Antibody variants against a bacterial DUF1330 domain-containing protein

Target sequence: MEENHQNINKEGLAVLSTFDESTPVFMLNYLNYKEQVSSTGKTGKETYKEYMKAAFPFFQKIEAEIIFKGKPMTTIIGPSEEKLWDEVLIVKYANKNEFFKLMQFKEYPRELRASALSDSRLICCKL

Starting antibody Fv, with heavy (HC) and light (LC) chains each numbered sequentially: VH: QVQLVQSGAEVKKPGASVKVSCKAFGYISKFNATHWVRQAPGQGLEWVGWIQDELEIENYAQKFQGRVTMTRDTSISTAYMELSRLRSDDTAVYYCARLPGPGLLVFIWGQGTMVTVSS VL: DIQMTQSPSSVSASVGDRVTIACRASESIDKYLNWYQQRPGKAPQLLIYAASSLKSGVPSRFSGSGSGTDFTLTINSLQPEDFATYYCQQVNSGSGTFGGGTKLEIK

Co-folded model of the target and the binder:
């Protein structure tokens, strides 16, 4: 099944917009990297690192921090035949508005991120 | 309070390498980078580069590409800058700088490390 | 890289004078500009962040203004302890480049 799950979910943004102004937001990133990005010949993982380097100045302008970064290794409970994500990254934003500021930067490297990934999820959580 | 403490002064010969450390005390944002800035005697401030702890990404000024390596040990809240193939014009005070928390681009600075390169 | 041009390179002034220091960026940096004071033998000390916001504990005689490409640091009613070199720094691009500095000498 070849679904592109990298597009913004408008219904999800609407839910996020209803959060209280002070509620911290946790964004769970699930990432699958392309084997190769055809336009550059680089791997998806290398390209994602380039994306992170380009994105980092924008993250420094908002109240956000990484609270977890790791490689899924094995399923303890669940279907054993499902492919694991290549990487999981959890970013805490001080509130919903800090996340929206990030989305509003005109020069944010959105296309570079998308080019690196064969699949992804961005799931919004709160405590 | 957040405080940065750097390793002590170094005297090196041309061709050698130097490794300067910068240890953070207090809370430091995880989406933060350690910047390195140097100042030769009587000169202005010169940005050397930065390293980000969790993402393992770095950015070096073009002038230092190939001679500088920045590393970190997050378990002890310490960043390092190593400069190789030293020349006399690398004599400078080397500063580290970090953001004390997320969202404000307000750097705090270490006390500086004098590196002297002489024959 | 964003280049920062700072002027003048030096200025002599008397206690009580008003001094202005200019900083120009090679491209827009919005409000992402810091101002520092550096006394001889000391690390730089932050005065102003976000172009115009005064750091806690900095005397109110210091002020910053500007956005985009043109920025000004103003010192009203200059005091003897203001003898120092002043630097602007862009913090828009992540490279953190500095202006060339302005040495302020008290007559």
């Amino acid at each position: 099944m070849e679904e592109n799950h990298q597009n913004i979910n408008k219904e999800g943004l609407a839910v996020l917009s209803t959060f209280d102004e002070s509620t911290p937001v946790f964004m769970l990133n699930y990432l699958n990297y392309k084997e190769q990005v055809s336009s550059t010949g680089k791997t998806g993982k290398e390209t994602y690192k380039e994306y992170m380097k380009a994105a980092f100045p924008f993250f420094q302008k908002i109240e956000a921090e990484i609270i977890f970064k790791g490689k899924p290794m094995t399923t303890i409970i669940g279907p054993s035949e499902e492919k694991l994500w290549d990487e999981v990254l959890i970013v805490k934003y001080a509130n919903k508005n800090e996340f929206f500021k990030l989305m509003q930067f005109k020069e944010y490297p959105r296309e570079l991120r998308a080019s690196a990934l064969s699949d992804s999820r961005l799931i919004c959580c709160k405590l | 309070q957040v405080q940065l403490v750097q390793s002590g002064a170094e005297v090196k010969k041309p061709g050698a390498s130097v490794k300067v450390s910068c240890k953070a005390f207090g809370y430091i944002s995880k989406f933060n980078a350690t910047h390195w800035v140097r100042q030769a005697p009587g000169q202005g401030l010169e940005w050397v580069g930065w390293i980000q702890d969790e993402l393992e990404i770095e950015n070096y000024a073009q002038k230092f590409q190939g001679r500088v390596t920045m590393t970190r040990d997050t378990s002890i809240s310490t960043a390092y800058m190593e400069l190789s193939r030293l020349r006399s014009d690398d004599t400078a005070v080397y500063y580290c700088a970090r953001l004390p928390g997320p969202g404000l681009l307000v750097f705090i600075w270490g006390q500086g490390t004098m590196v002297t390169v002489s024959s | 890289d964003i280049q920062m041009t700072q002027s003048p390179s030096s200025v002599s002034a008397s206690v009580g004078d008003r001094v202005t220091i200019a900083c120009r960026a090679s491209e827009s940096i919005d409000k992402y500009l810091n101002w520092y004071q550096q006394r001889p033998g000391k690390a730089p000390q932050l005065l102003i962040y976000a172009a115009s916001s005064l750091k806690s504990g900095v005397p109110s005689r210091f002020s910053g203004s500007g956005s985009g490409t043109d920025f000004t640091l103003t010192i009203n009613s200059l005091q003897p302890e203001d003898f120092a070199t002043y630097y602007c720094q862009q913090v828009n691009s992540g490279s953190g480049t500095f202006g060339g500095g302005t040495k302020l000498e008290i007559k």

All structures and binding outcomes here are computed predictions, not experimental measurements.

1. Predicted engagement of the target by the HC D53P variant intensified. Neither aspartate nor proline at this CDR-H2 position kept a steady contact, but the packing nearby shifted. HC L55 gained target F56 and K69, and HC I57 gained target K53, while HC F31 lost target F56, F59 and A64. Proline restricts the backbone, so it may have favored a loop shape that presented its hydrophobic neighbors better. This variant became the parent sequence.

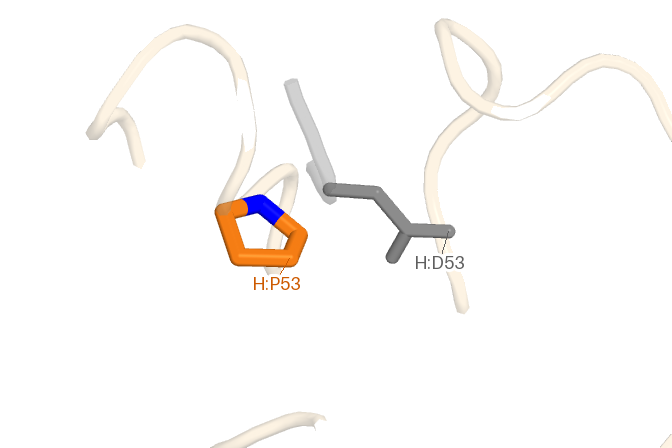
HC D53P, with the old binder laid onto the new pose, the old side chain gray and the new one orange; target residues, blue in close-ups, are too distant to appear here. In every panel, a dashed line is a polar contact in that particular model; only those that persist from model to model count as bonds in the text.

2. With LC Y32E, the antibody was expected to bind the target worse than the parent sequence did. The CDR-L1 tyrosine had rested against target K61, whereas glutamate found no lasting partner, and HC L105 lost its contact with that lysine too. An opposite charge might seem a natural match, but lysine also has a long hydrocarbon stem, which the aromatic ring probably covered better. The tyrosine was retained.

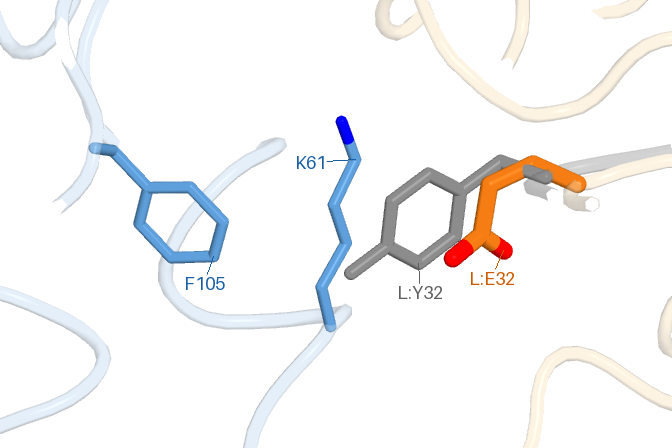
LC Y32E, shown with target K61 and F105.

3. Relative to the parent sequence, HC L105W/LC Y32L made the predicted interaction far weaker. HC L105 in CDR-H3 had packed against target Q60 and K61, with LC Y32 also meeting that lysine. The variant could not be placed reliably on the target, so its contacts were unknown. Enlarging one side chain while shrinking the other may have spoiled their shared fit, although neither could be blamed alone. Both substitutions were dropped.

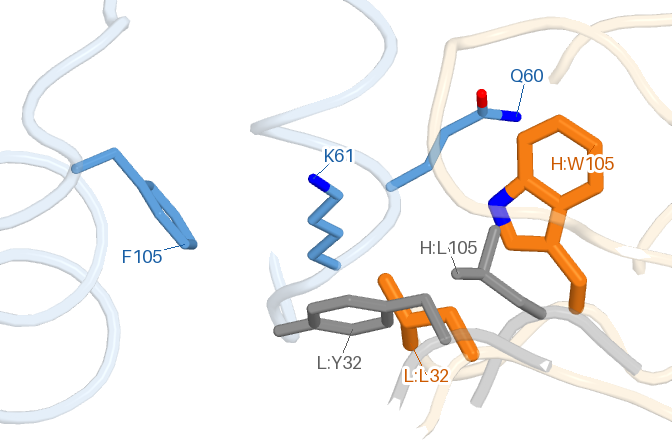
HC L105W/LC Y32L, shown with target Q60, K61 and F105.

4. In silico, HC N32Q left affinity for the target about where it was. The CDR-H1 asparagine had only grazed target F56, and the longer glutamine grazed target Q60 instead. HC P102 also picked up target A64, without evident benefit. Exchanging similar amides at the margin of the interface seemed to matter little, and the parent sequence stood.

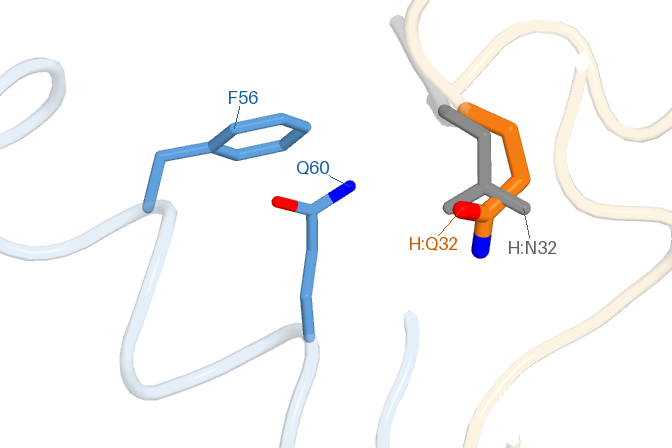
HC N32Q, shown with target F56 and Q60.

5. What HC Q52V/L99P did to modelled binding, relative to the parent sequence, was improve it. At HC position 52, valine lay against target F56, as glutamine had. At HC position 99, proline only brushed target Q60, against which leucine had packed. Elsewhere, HC F31 gained target K69. A compact nonpolar side chain may have suited the phenylalanine ring better than an amide, or proline may have steadied CDR-H3, but the effects were not separated. Both substitutions entered the parent sequence.

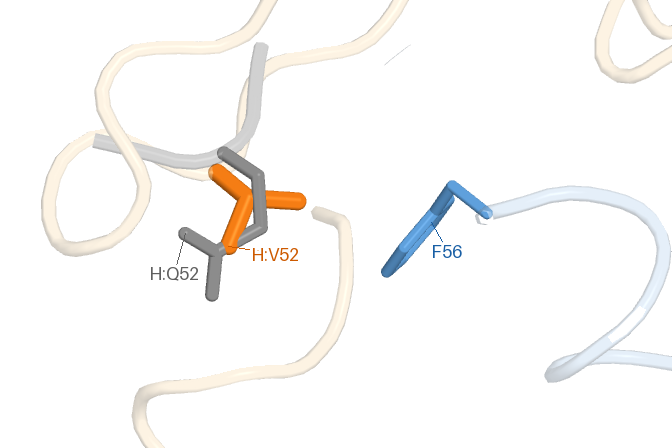
HC Q52V, shown with target F56.

6. Computed engagement of the target by the HC N59H/L104V variant persisted essentially unchanged. Histidine took over the asparagine's packing against target K53, and valine, like leucine, made only glancing contact with target Q60. Each replacement appeared to do the same job as its predecessor, and neither was carried forward.

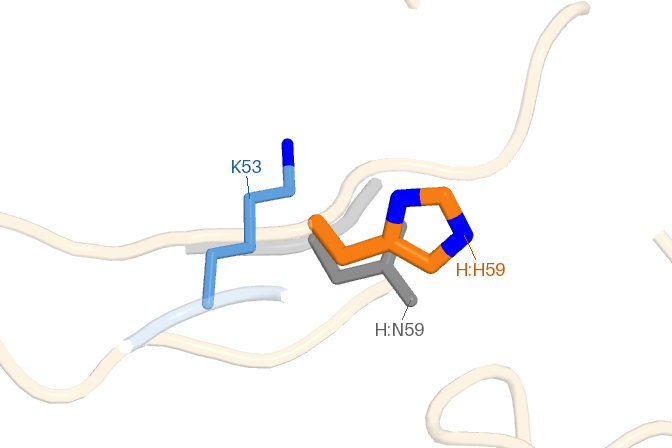
HC N59H, shown with target K53.

7. With HC L105N/LC S93I, the antibody was predicted to bind worse than the parent sequence. Asparagine kept the leucine's contact with target Q60 but lost target K61, and HC P102 came away from target E63. In CDR-L3, isoleucine merely skimmed target P57, as serine had. The contacts suggested that a polar amide covered the lysine stem less well than leucine, though the LC substitution could also have contributed. The pair was set aside.

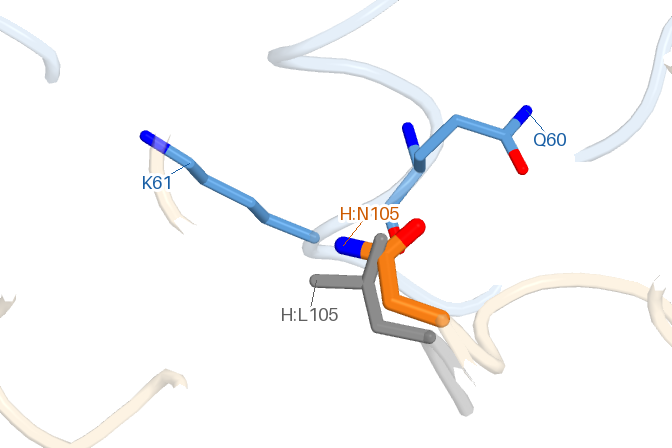
HC L105N, shown with target Q60 and K61.

8. Compared with the parent sequence, HC I57W/G103T made the modelled interaction far weaker. HC I57 had nestled against M52, K53 and F56 on the target's helical surface, while HC G103 had formed a backbone-to-backbone hydrogen bond with target loop residue I62. No dependable bound structure emerged for the variant. Tryptophan may have fitted the isoleucine's space poorly, and threonine may have resisted a backbone shape easy for glycine. Neither was kept.

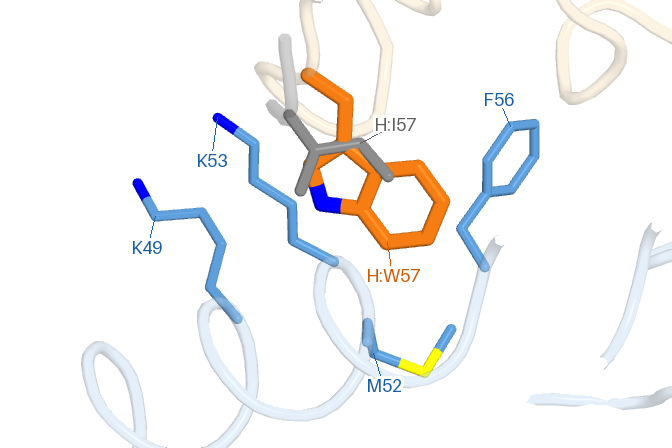
HC I57W, shown with target K49, M52, K53 and F56.

9. In silico, HC I57E/P102E sharply lowered affinity for the target. In the parent sequence, HC I57 covered target M52, K53 and F56, and HC P102 lay along target E63, A64 and E65. The variant's placement was too uncertain to assign contacts. One glutamate would have brought charge to a largely nonpolar patch, and the other would have faced acidic residues. Either could have been costly, and the parent sequence was retained.

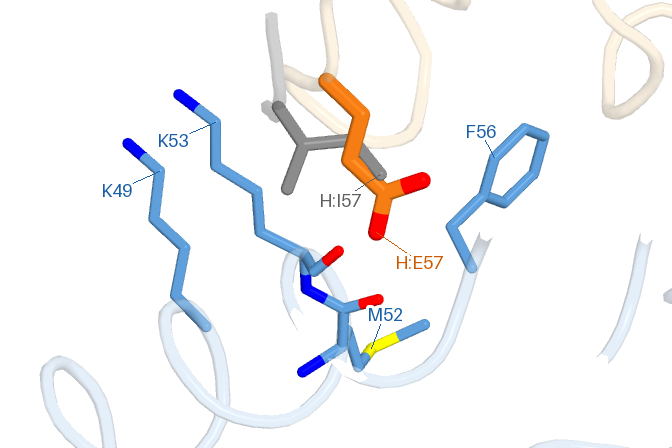
HC I57E, shown with target K49, M52, K53 and F56.

10. What HC I28T/F107Y did to predicted binding was essentially nothing. These positions, in CDR-H1 and CDR-H3 respectively, had no persistent contact with the target before or after substitution. The added hydroxyl groups presumably had little to gain or disturb there, and the parent sequence stayed as it was.

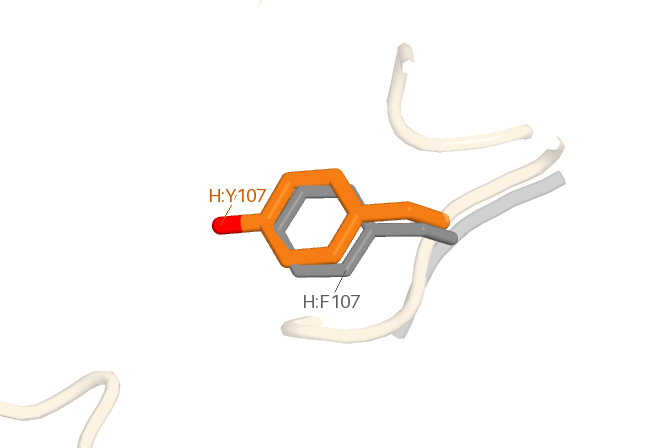
HC F107Y, with no target residue near enough to be drawn.

11. Modelled engagement of the target by the HC L105S/LC S93M variant waned. Where HC L105 had packed against target Q60 and K61, the small serine only brushed Q60, and HC P102 again lost target E63. LC M93 reached target F58, whereas LC S93 had just grazed target P57. That new contact apparently did not offset the lost leucine packing, a reading consistent with the asparagine in variant 7. The substitutions were not adopted.

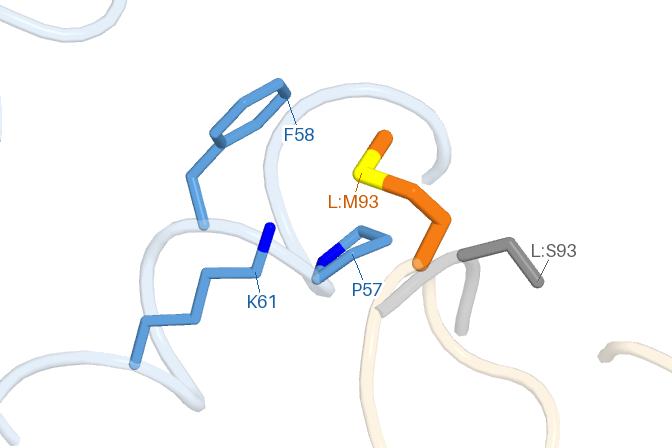
LC S93M, shown with target P57, F58 and K61.

12. With HC T34D, the antibody was expected to bind about as well as the parent sequence. Neither threonine nor aspartate at this CDR-H1 position touched the target consistently, which probably explained why the new charge was tolerated. The parent sequence kept its threonine.

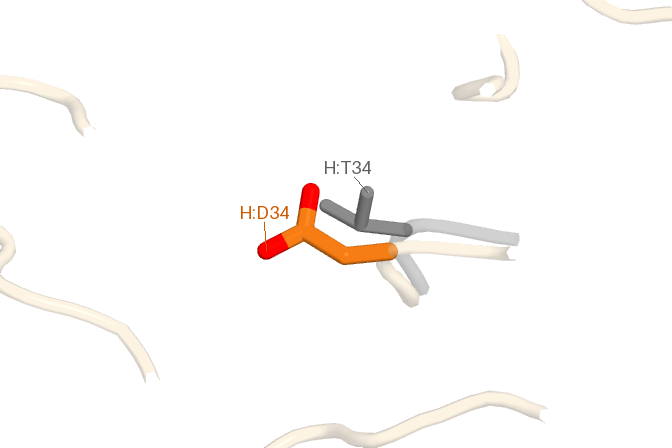
HC T34D, with no target residue near enough to be drawn.

13. Relative to the parent sequence, HC E58V/P102I made the computed interaction weaker. HC V58 preserved the glutamate's backbone hydrogen bond to target K53. HC I102 still met target A64 and E65 but lacked the proline's contact with target E63. HC L55 and I57 also lost target M52, and HC L105 lost target K61, although HC E56 gained a backbone hydrogen bond to target K49. Removing the proline ring may have loosened CDR-H3, but packing suffered in both substituted loops, leaving the cause unresolved. The variant was discarded.

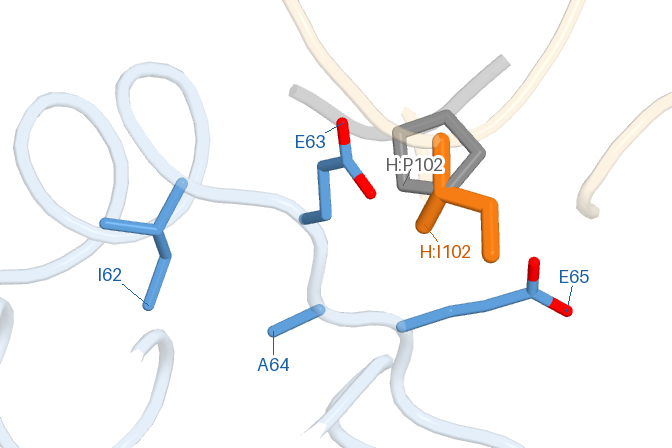
HC P102I, shown with target I62, E63, A64 and E65.

14. In silico, HC W50Y/G101R raised affinity for the target. Tyrosine in CDR-H2 packed against target F56, as tryptophan had, while arginine in CDR-H3, like glycine, made no steady contact. HC I57 lost target M52. These contacts did not explain the improvement, and neither substitution could be credited alone. Both were carried into the parent sequence.

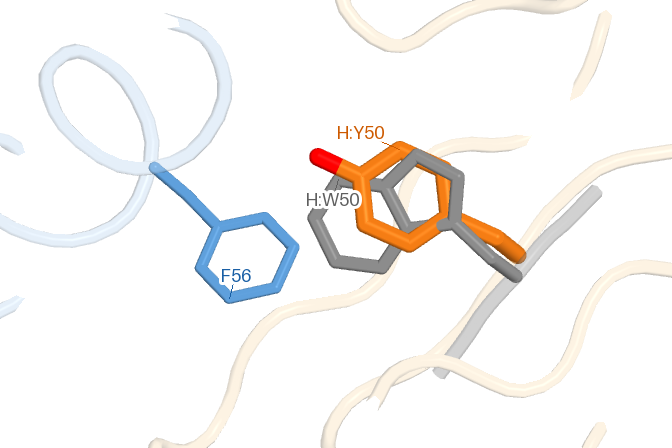
HC W50Y, shown with target F56.

15. What HC E54Y/L105I did to predicted binding, relative to the parent sequence, was reduce it. Tyrosine packed against target K69, which glutamate had scarcely reached, but HC F31 and L55 both lost that lysine. Isoleucine kept the leucine's contacts with target Q60 and K61, and HC G103 gained a backbone-to-backbone hydrogen bond with target Q60. The tyrosine may have displaced better partners, or the differently branched isoleucine may have fitted less comfortably. Neither was adopted.

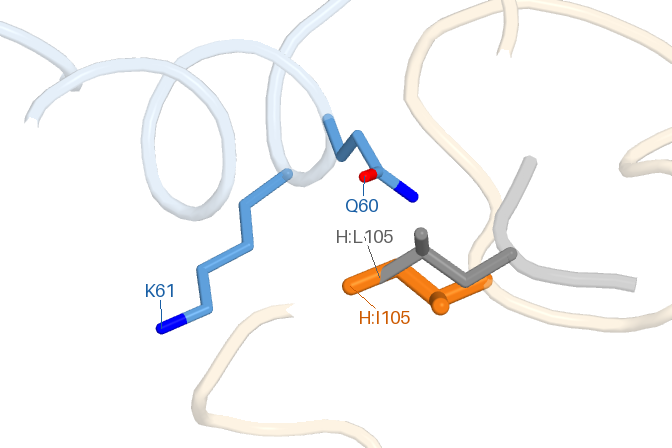
HC L105I, shown with target Q60 and K61.

The best design overall was variant 14, which carried HC W50Y/Q52V/D53P/L99P/G101R with an unchanged LC and was predicted to bind far better than the starting antibody.

Final sequence: VH: QVQLVQSGAEVKKPGASVKVSCKAFGYISKFNATHWVRQAPGQGLEWVGYIVPELEIENYAQKFQGRVTMTRDTSISTAYMELSRLRSDDTAVYYCARPPRPGLLVFIWGQGTMVTVSS VL: DIQMTQSPSSVSASVGDRVTIACRASESIDKYLNWYQQRPGKAPQLLIYAASSLKSGVPSRFSGSGSGTDFTLTINSLQPEDFATYYCQQVNSGSGTFGGGTKLEIK

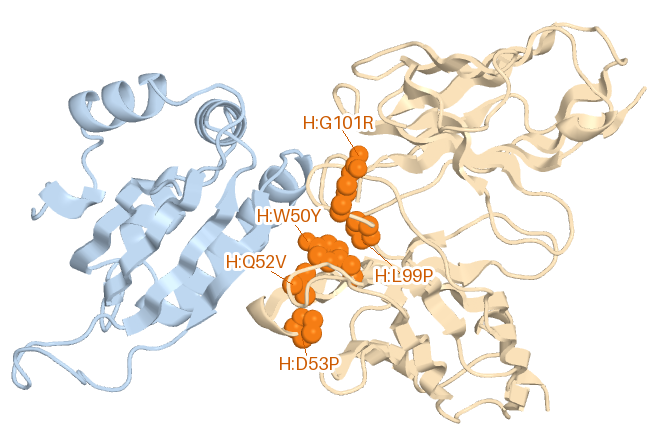
The whole final complex, with the target pale blue, the antibody pale orange and the side chains that differ from the start as orange spheres.

Taken together, the predictions favored nonpolar and aromatic side chains around F56 on the target's helical surface, supplied by HC A33, Y50, V52, L55 and I57. HC F31 and L55 extended this cover to target strand residues I66 and K69. Proline at HC position 53 was the only individually demonstrated improvement in the models, probably acting through loop shape. Polar residues met the nearby lysines: HC E56 formed a salt bridge with target K49, while HC E58 made a backbone hydrogen bond to target K53 and HC N59 packed against it.

Around target Q60 and K61, the predictions favored leucine at HC position 105, with an aromatic LC Y32 and a hydrogen-bonding LC N92 also meeting the lysine. Just beyond, they favored keeping HC G103 for its backbone bond to target I62, and HC P102 for its fit along target E63 to E65.

The clearest thing to avoid was trading the ring of LC Y32 for an acid. The predictions also disfavored variants with bulky or charged replacements for HC I57, or with any of the replacements tried for HC P102, G103 or L105, though these all came from paired substitutions. In these models, a new contact was a poor bargain when established packing was lost along with it.